# Side-chain changes in a minibinder against a high-potential iron-sulfur protein

The target is high-potential iron-sulfur protein isozyme 2 from Ectothiorhodospira mobilis: AELERLSEDDATAQALSYTHDASGVTHDSYQEGSRCSNCLLYSNPDAKDWGPCSVFPKHLVAEGGWCTAWVGRG

The starting design is a 72-residue minibinder: SSAKEVIKKVVEELGEKAPKHKKTMEILGEPQAEEIEDPEEFKKEAEKAIEQPNPQKAMVIFIEALSKNAKS

This is the structural model for those sequences.
Amino acid sequence: AELERLSEDDATAQALSYTHDASGVTHDSYQEGSRCSNCLLYSNPDAKDWGPCSVFPKHLVAEGGWCTAWVGRG
Amino acid sequence: SSAKEVIKKVVEELGEKAPKHKKTMEILGEPQAEEIEDPEEFKKEAEKAIEQPNPQKAMVIFIEALSKNAKS
């Protein structure tokens, strides 16, 4: 079965300041250019639009999103 | 539970190394303590994070341990 897309209203998502679109992020920990697609925890780097993430293992996250758990791939 | 104790230990030790990430690890770990399928296996994986000197890699080890051992 296909995983559901993460909602920005999800309790864990809200606690981690997850958003579908990194372009508007103002969080103190935000690093310019950070997004799910370049995060080490985005477990399929080739996934387009929505992909799996170890932070939210039961959902798919938006490729262009961001959360406070972001860790650079390189 | 034993998983809960492991989570508290790892979060405390990693939080000292990477204060900016402590809250994130608390948020991810505390609710999942009751969702851990195999606490003994989880303990082995999660405690490797404490031995990792790089704080970002340590956080990744911990998060992956939570994900791998979560109930489906």

The target site is largely nonpolar. It combines a helical stretch from Ala11 to Leu16 with loops carrying Leu40 and Leu41, Ser54 to Lys58, and Thr68 to Val71. The starting binder meets it with Thr24, Ile27 and Leu28 on helix 2, and Gln56, Val60, Ile63 and Ser67 on helix 4.

All structures and outcomes here are predictions of the interface and its quality, untested by experiment. Each variant is built from and compared with the incumbent, the best design so far.

## 1. S67H and K71M

With S67H and K71M, the modelled interaction gets weaker, and the starting design stays. His67 meets target Ser54 and Pro57 as the serine did, but binder Ile63 loses target Val55. In the binder's tail, position 71 merely grazes the target before and after. The larger ring may keep helix 4 from settling.

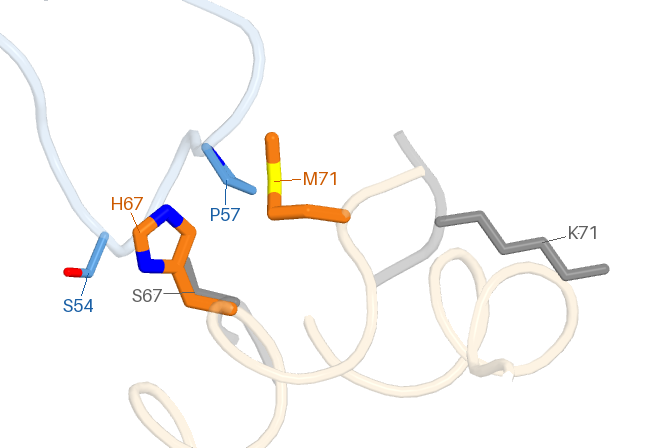
S67H and K71M near target Ser54 and Pro57, with old side chains gray, new ones orange and target residues blue. Dashes in these pictures mark polar contacts in a single prediction; only those that persist from model to model count as bonds in the text.

## 2. H21W, P31K and M59H

The variant carrying H21W, P31K and M59H ranks higher and becomes the incumbent. Previously idle positions on helix 2 join the interface: Trp21 lies against target Ala69 and Val71 and hydrogen-bonds to the backbone of target Trp70, while Lys31 reaches target Thr12. His59 firms up methionine's faint contact with target Ala69 and Val71 and bonds to the Ala69 backbone. A broad indole plausibly suits this nonpolar patch, but no single change can take the credit.

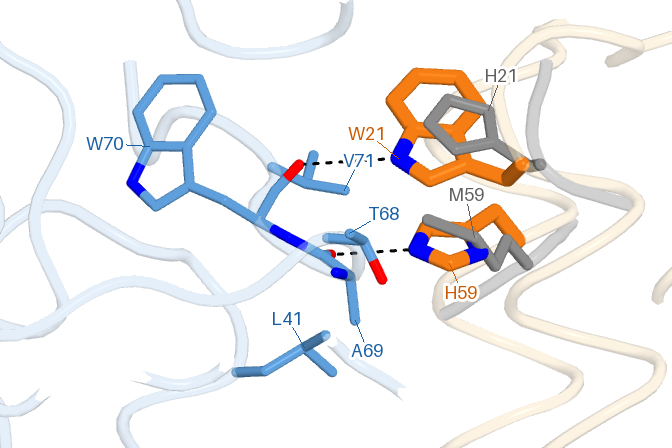
M59H and H21W beside target Ala69, Trp70 and Val71.

## 3. I7V and H59M

I7V and H59M leave the ranking about level, and neither is kept. Position 7, on helix 1, has no steady target contact. Met59 still rests on target Ala69 and Val71 but lacks histidine's backbone hydrogen bond, suggesting that this bond adds little.

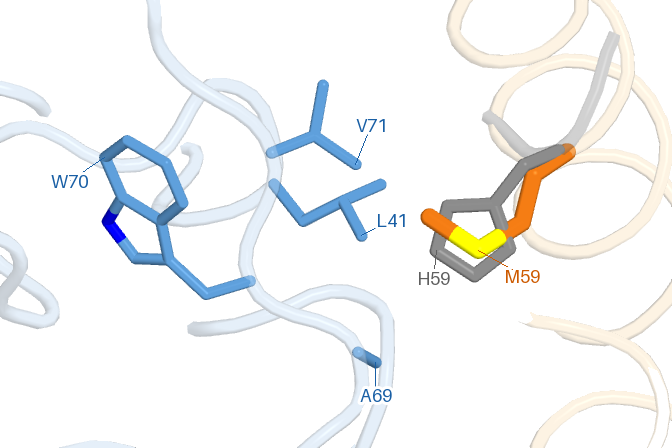
H59M beside target Leu41, Ala69 and Val71.

## 4. T24V and S67T

T24V with S67T is expected to hurt, so the incumbent stands. Valine resembles threonine in shape but lacks the hydroxyl that bonded to target Thr68. Position 67 shifts from target Ser54 to Pro57. Target Lys58 also loses its salt bridge with binder Glu35 and ends up near the like charge of binder Lys71. Either change could be responsible.

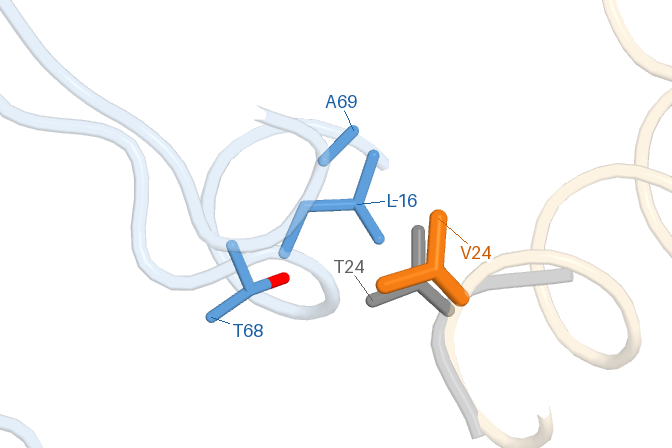
T24V among target Leu16, Thr68 and Ala69.

## 5. K31Y and Q32M

Changing helix 2 by K31Y and Q32M lowers the rank, and both are dropped. Tyr31 keeps contact with target Thr12 and extends to Ala11. Met32 touches target Pro57 but cannot make glutamine's hydrogen bond to the backbone of target Val55. The added nonpolar contact may be a poor trade for that bond.

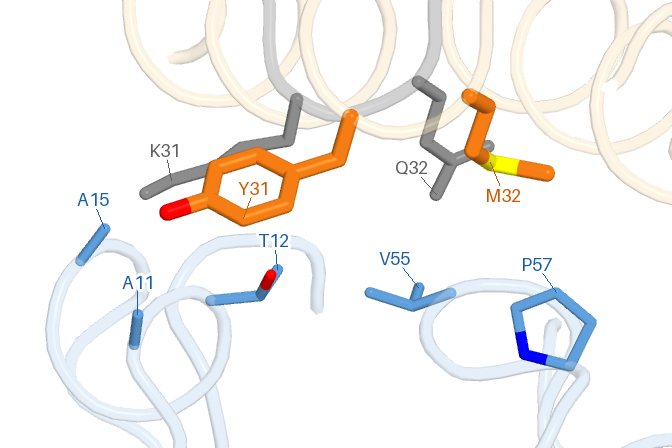
K31Y and Q32M near target Ala11, Thr12, Val55 and Pro57.

## 6. Q32R and A70M

The modelled interaction gets stronger with Q32R and A70M, and both carry forward. Arg32 preserves the bond to the backbone of target Val55. In the tail, Met70 reaches target Pro57, where alanine made no steady contact, and the backbone of binder Lys71 bonds to target Lys58. A flexible nonpolar chain against the proline ring is a plausible benefit. The gain comes despite the loss of binder Glu35's salt bridge and some contact with target Leu16.

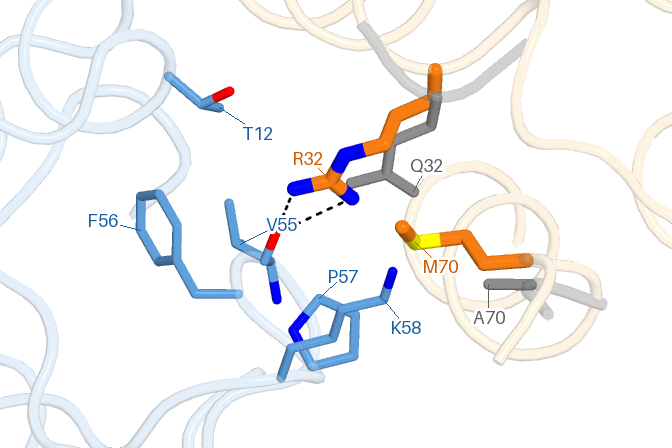
Q32R and A70M near target Thr12, Val55, Pro57 and Lys58.

## 7. T24I and E64K

T24I and E64K together rank lower, leaving the incumbent in place. Ile24 stays against target Thr68 and Ala69 but cannot hydrogen-bond to Thr68, and nearby binder Trp21 loses its hold on the target. On helix 4, Lys64 rests on target Leu41, which glutamate only brushed. As in variant 4, a nonpolar side chain seems ill suited to position 24.

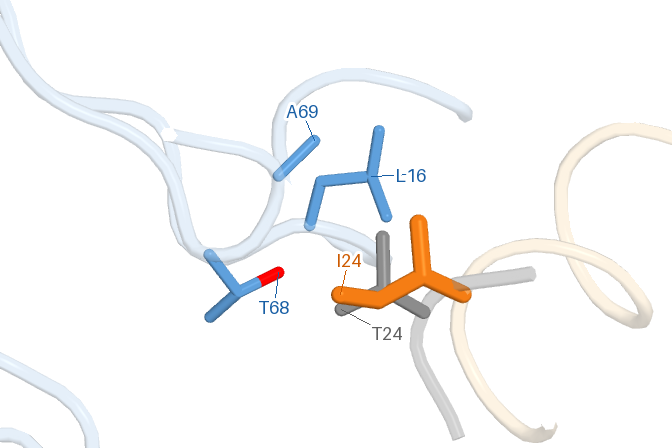
T24I among target Leu16, Thr68 and Ala69.

## 8. K9E and S67A

The pair K9E and S67A is expected to help and gives a new incumbent. Position 9, on helix 1, has no steady target contact in either form. Ala67 keeps target Pro57 and gives up serine's bond to the backbone of target Ser54. A very small side chain may fit best here, though the contacts do not explain the gain.

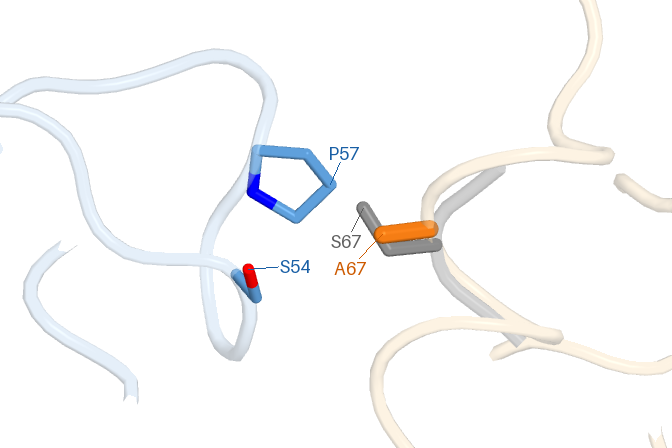
S67A beside target Ser54 and Pro57.

## 9. Q56F and I63W

Q56F and I63W make the modelled interaction much weaker and are discarded. Phe56 meets target Val71 as glutamine did. Trp63 keeps target Leu41 and Val55 but exchanges Ser54 for Ala69. On helix 2, Ile27 loses target Leu16, and Leu28 moves from target Val55 to Thr12 and Leu16. This rearrangement suggests that tryptophan crowds the middle of the interface.

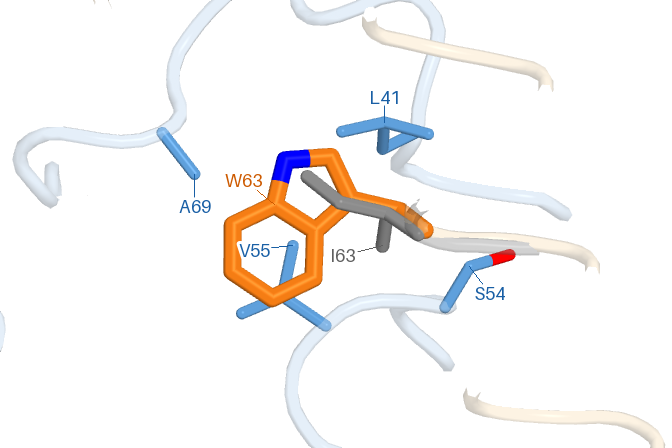
I63W among target Leu41, Ser54, Val55 and Ala69.

## 10. T24N and E64S

With T24N and E64S the ranking hardly moves, so the incumbent remains. Asn24 hydrogen-bonds to both the side chain and backbone of target Thr68, while Ser64 loses glutamate's slight contact with target Leu41 and Ser54. Binder Trp21 and His59 lose their bonds to the target backbone. Asparagine appears to supply the polarity that valine and isoleucine lacked.

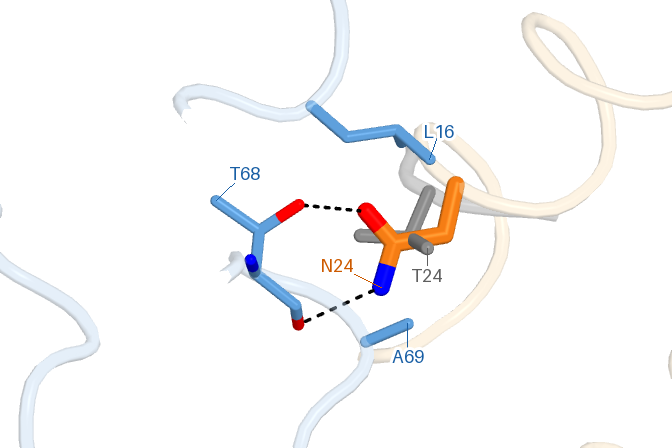
T24N among target Leu16, Thr68 and Ala69.

## 11. W21Y and L28D

A variant with W21Y and L28D ranks far lower and is set aside. Trp21 had covered target Ala69 and Val71, and Leu28 had met target Val55. The new binder cannot be placed reliably, so its contacts are unknown. Burying aspartate's charge against a nonpolar surface would be costly, and losing the indole may add to that.

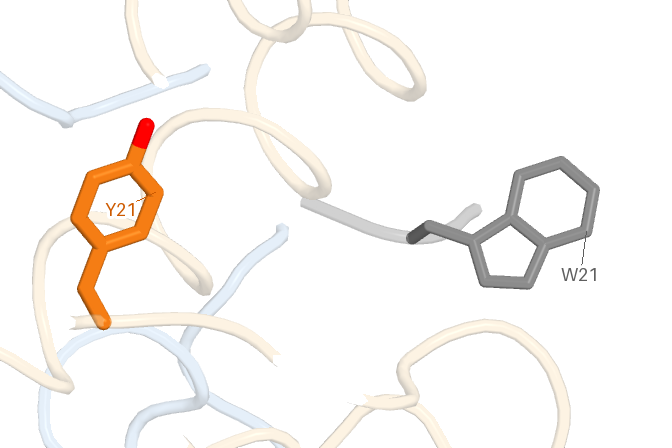
W21Y with the old binder laid onto the new pose, and no target residue close enough to draw.

## 12. T24K, I27Y and M70Q

T24K, I27Y and M70Q weaken the modelled interaction, and none is kept. Lys24 touches target Thr68 without threonine's hydrogen bond. Tyr27 keeps target Ala15 but trades Leu16 for Thr12, which binder Lys31 loses. Gln70 retains target Lys58 but leaves Pro57. Each position gives something up, so the cause cannot be narrowed to one.

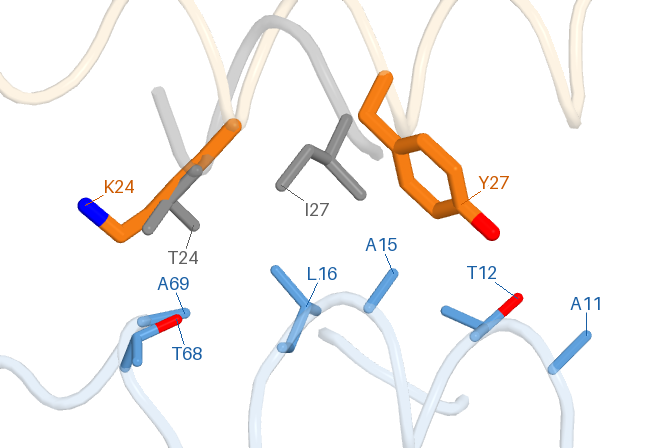
T24K and I27Y near target Thr12, Ala15, Leu16 and Thr68.

## 13. Q56I and A67V

On helix 4, Q56I and A67V are expected to hurt badly, and the incumbent holds. Earlier contacts fade: Ile56 only skims target Val71, and Val67 only skims target Pro57 and Ser54. Binder Trp21 also disengages. Both new side chains branch close to the backbone, which may stop the helix from seating closely.

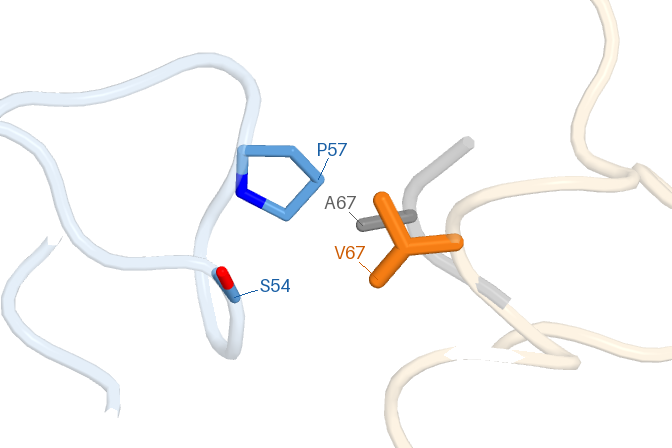
A67V beside target Ser54 and Pro57.

## 14. V60I and E64S

The rank falls with V60I and E64S, which are not carried forward. Ile60 keeps target Leu40 and Leu41 and adds Val71, Ser64 loses glutamate's glancing contacts, and binder Lys71 no longer bonds to target Lys58. Since E64S was tolerated in variant 10, the extra bulk at position 60 is the likelier cause.

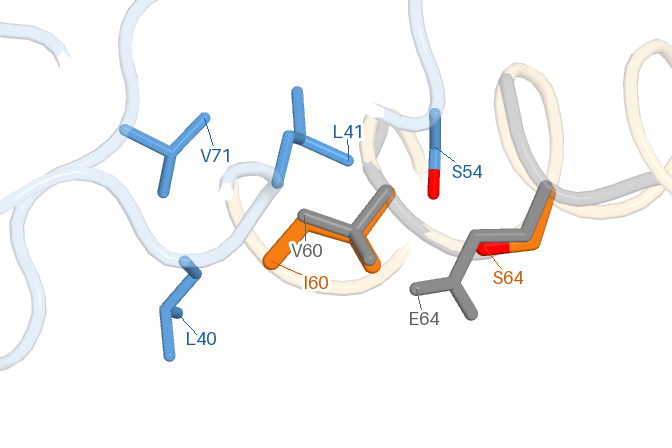
V60I and E64S near target Leu40, Leu41, Ser54 and Val71.

## 15. I27F and L28I

After I27F and L28I the modelled interaction is far weaker, so the incumbent stays. Phe27, like tyrosine before it, leaves target Leu16 for Thr12, and binder Lys31 again loses that threonine. Position 28 moves from target Val55 to Leu16, and binder Trp21 and Thr24 lose their hydrogen bonds. Both changes remain hydrophobic, so shape is probably the problem.

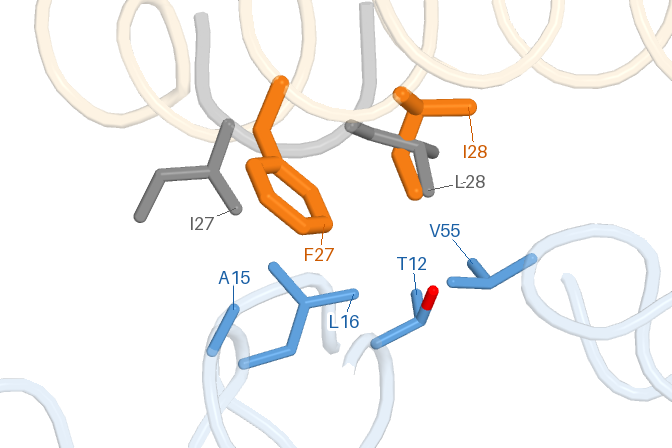
I27F and L28I near target Thr12, Ala15, Leu16 and Val55.

## 16. W21Y and I63W

Combined, W21Y and I63W rank much lower and are rejected. Tyr21 retains target Val71 but loses Ala69 and the bond to the Trp70 backbone. Trp63 again swaps target Ser54 for Ala69, and binder Leu28 again loses target Val55. The repeated pattern supports crowding at position 63, though tyrosine may share the blame.

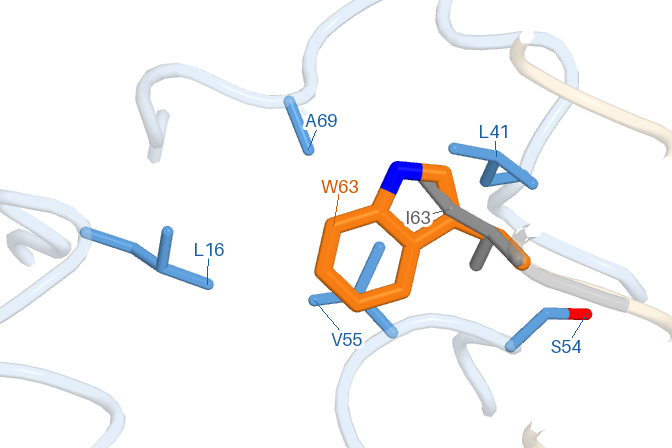
I63W among target Leu16, Leu41, Ser54, Val55 and Ala69.

## 17. K31L and H59M

K31L and H59M are expected to make little difference, and the incumbent is retained. Leu31 meets target Thr12 as lysine did, suggesting that the carbon chain matters more than the charge. Met59 keeps target Ala69 and Val71 and adds Leu41, and histidine's hydrogen bond again seems dispensable.

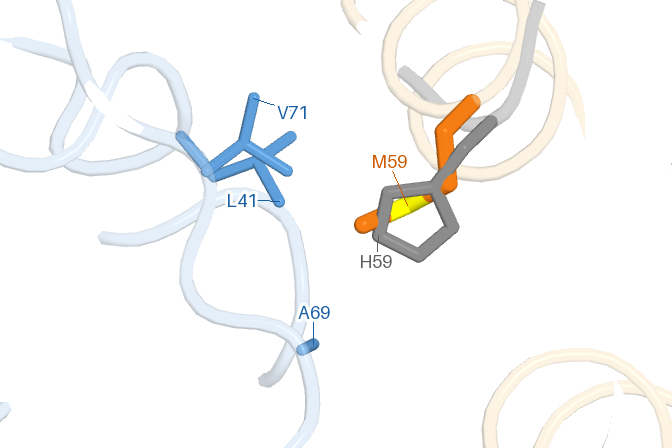
H59M beside target Leu41, Ala69 and Val71.

## 18. E34D and Q56D

E34D and Q56D strengthen the modelled interaction, and both are kept. Position 34, on helix 2, has no steady target contact either way, and Asp56 meets target Val71 as glutamine did. Binder Arg32 gains a hydrogen bond to target Thr12 and binder Val60 reaches target Val71, while binder Trp21 and Thr24 lose their hydrogen bonds. The binder may be reseating slightly, but the contacts at the changed positions offer no explanation.

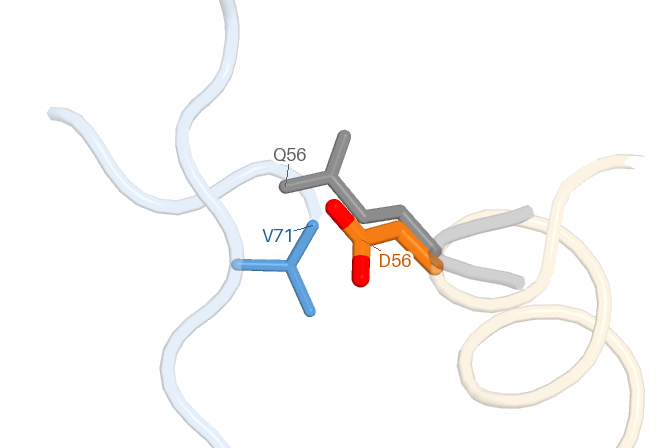
Q56D beside target Val71.

## The resulting design

Variant 18 is the best overall, ranking far above the start with a confidently predicted interface. It carries K9E, H21W, P31K, Q32R, E34D, Q56D, M59H, S67A and A70M.

Its sequence is: SSAKEVIKEVVEELGEKAPKWKKTMEILGEKRADEIEDPEEFKKEAEKAIEQPNPDKAHVIFIEALAKNMKS

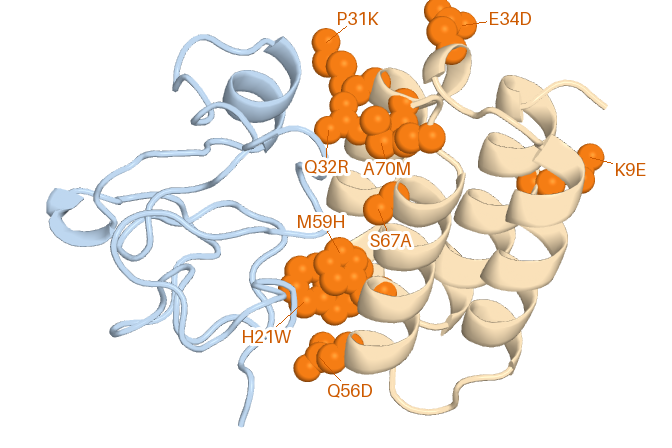
The whole final complex, with the target pale blue, the binder pale orange and side chains that differ from the start as orange spheres.

## What this target wants

The predictions favor a closely fitted, mostly nonpolar face on helices 2 and 4. Because changes came in groups, the preferences of single positions are inferences.

On helix 2, they favor tryptophan at 21 over target Ala69 and Val71, and a small polar residue, threonine or asparagine, at 24. Binder Ile27 fits target Ala15 and Leu16, and binder Leu28 fits target Val55. Lysine or leucine serves at 31 against target Thr12, while 32 prefers a hydrogen-bond donor such as arginine for the backbone of target Val55.

On helix 4, aspartate suits 56 beside target Val71, and histidine or methionine suits 59 over target Ala69. Binder Val60 and Ile63 supply modest aliphatic bulk around target Leu41. Alanine at 67 and methionine at tail position 70 cover target Pro57.

The predictions disfavor aromatic rings at 27 and 63, tyrosine at 21, nonpolar or long side chains at 24, aspartate or isoleucine at 28, and added bulk at 60 or 67. On this surface, matching shape appears to count for more than adding hydrophobic area.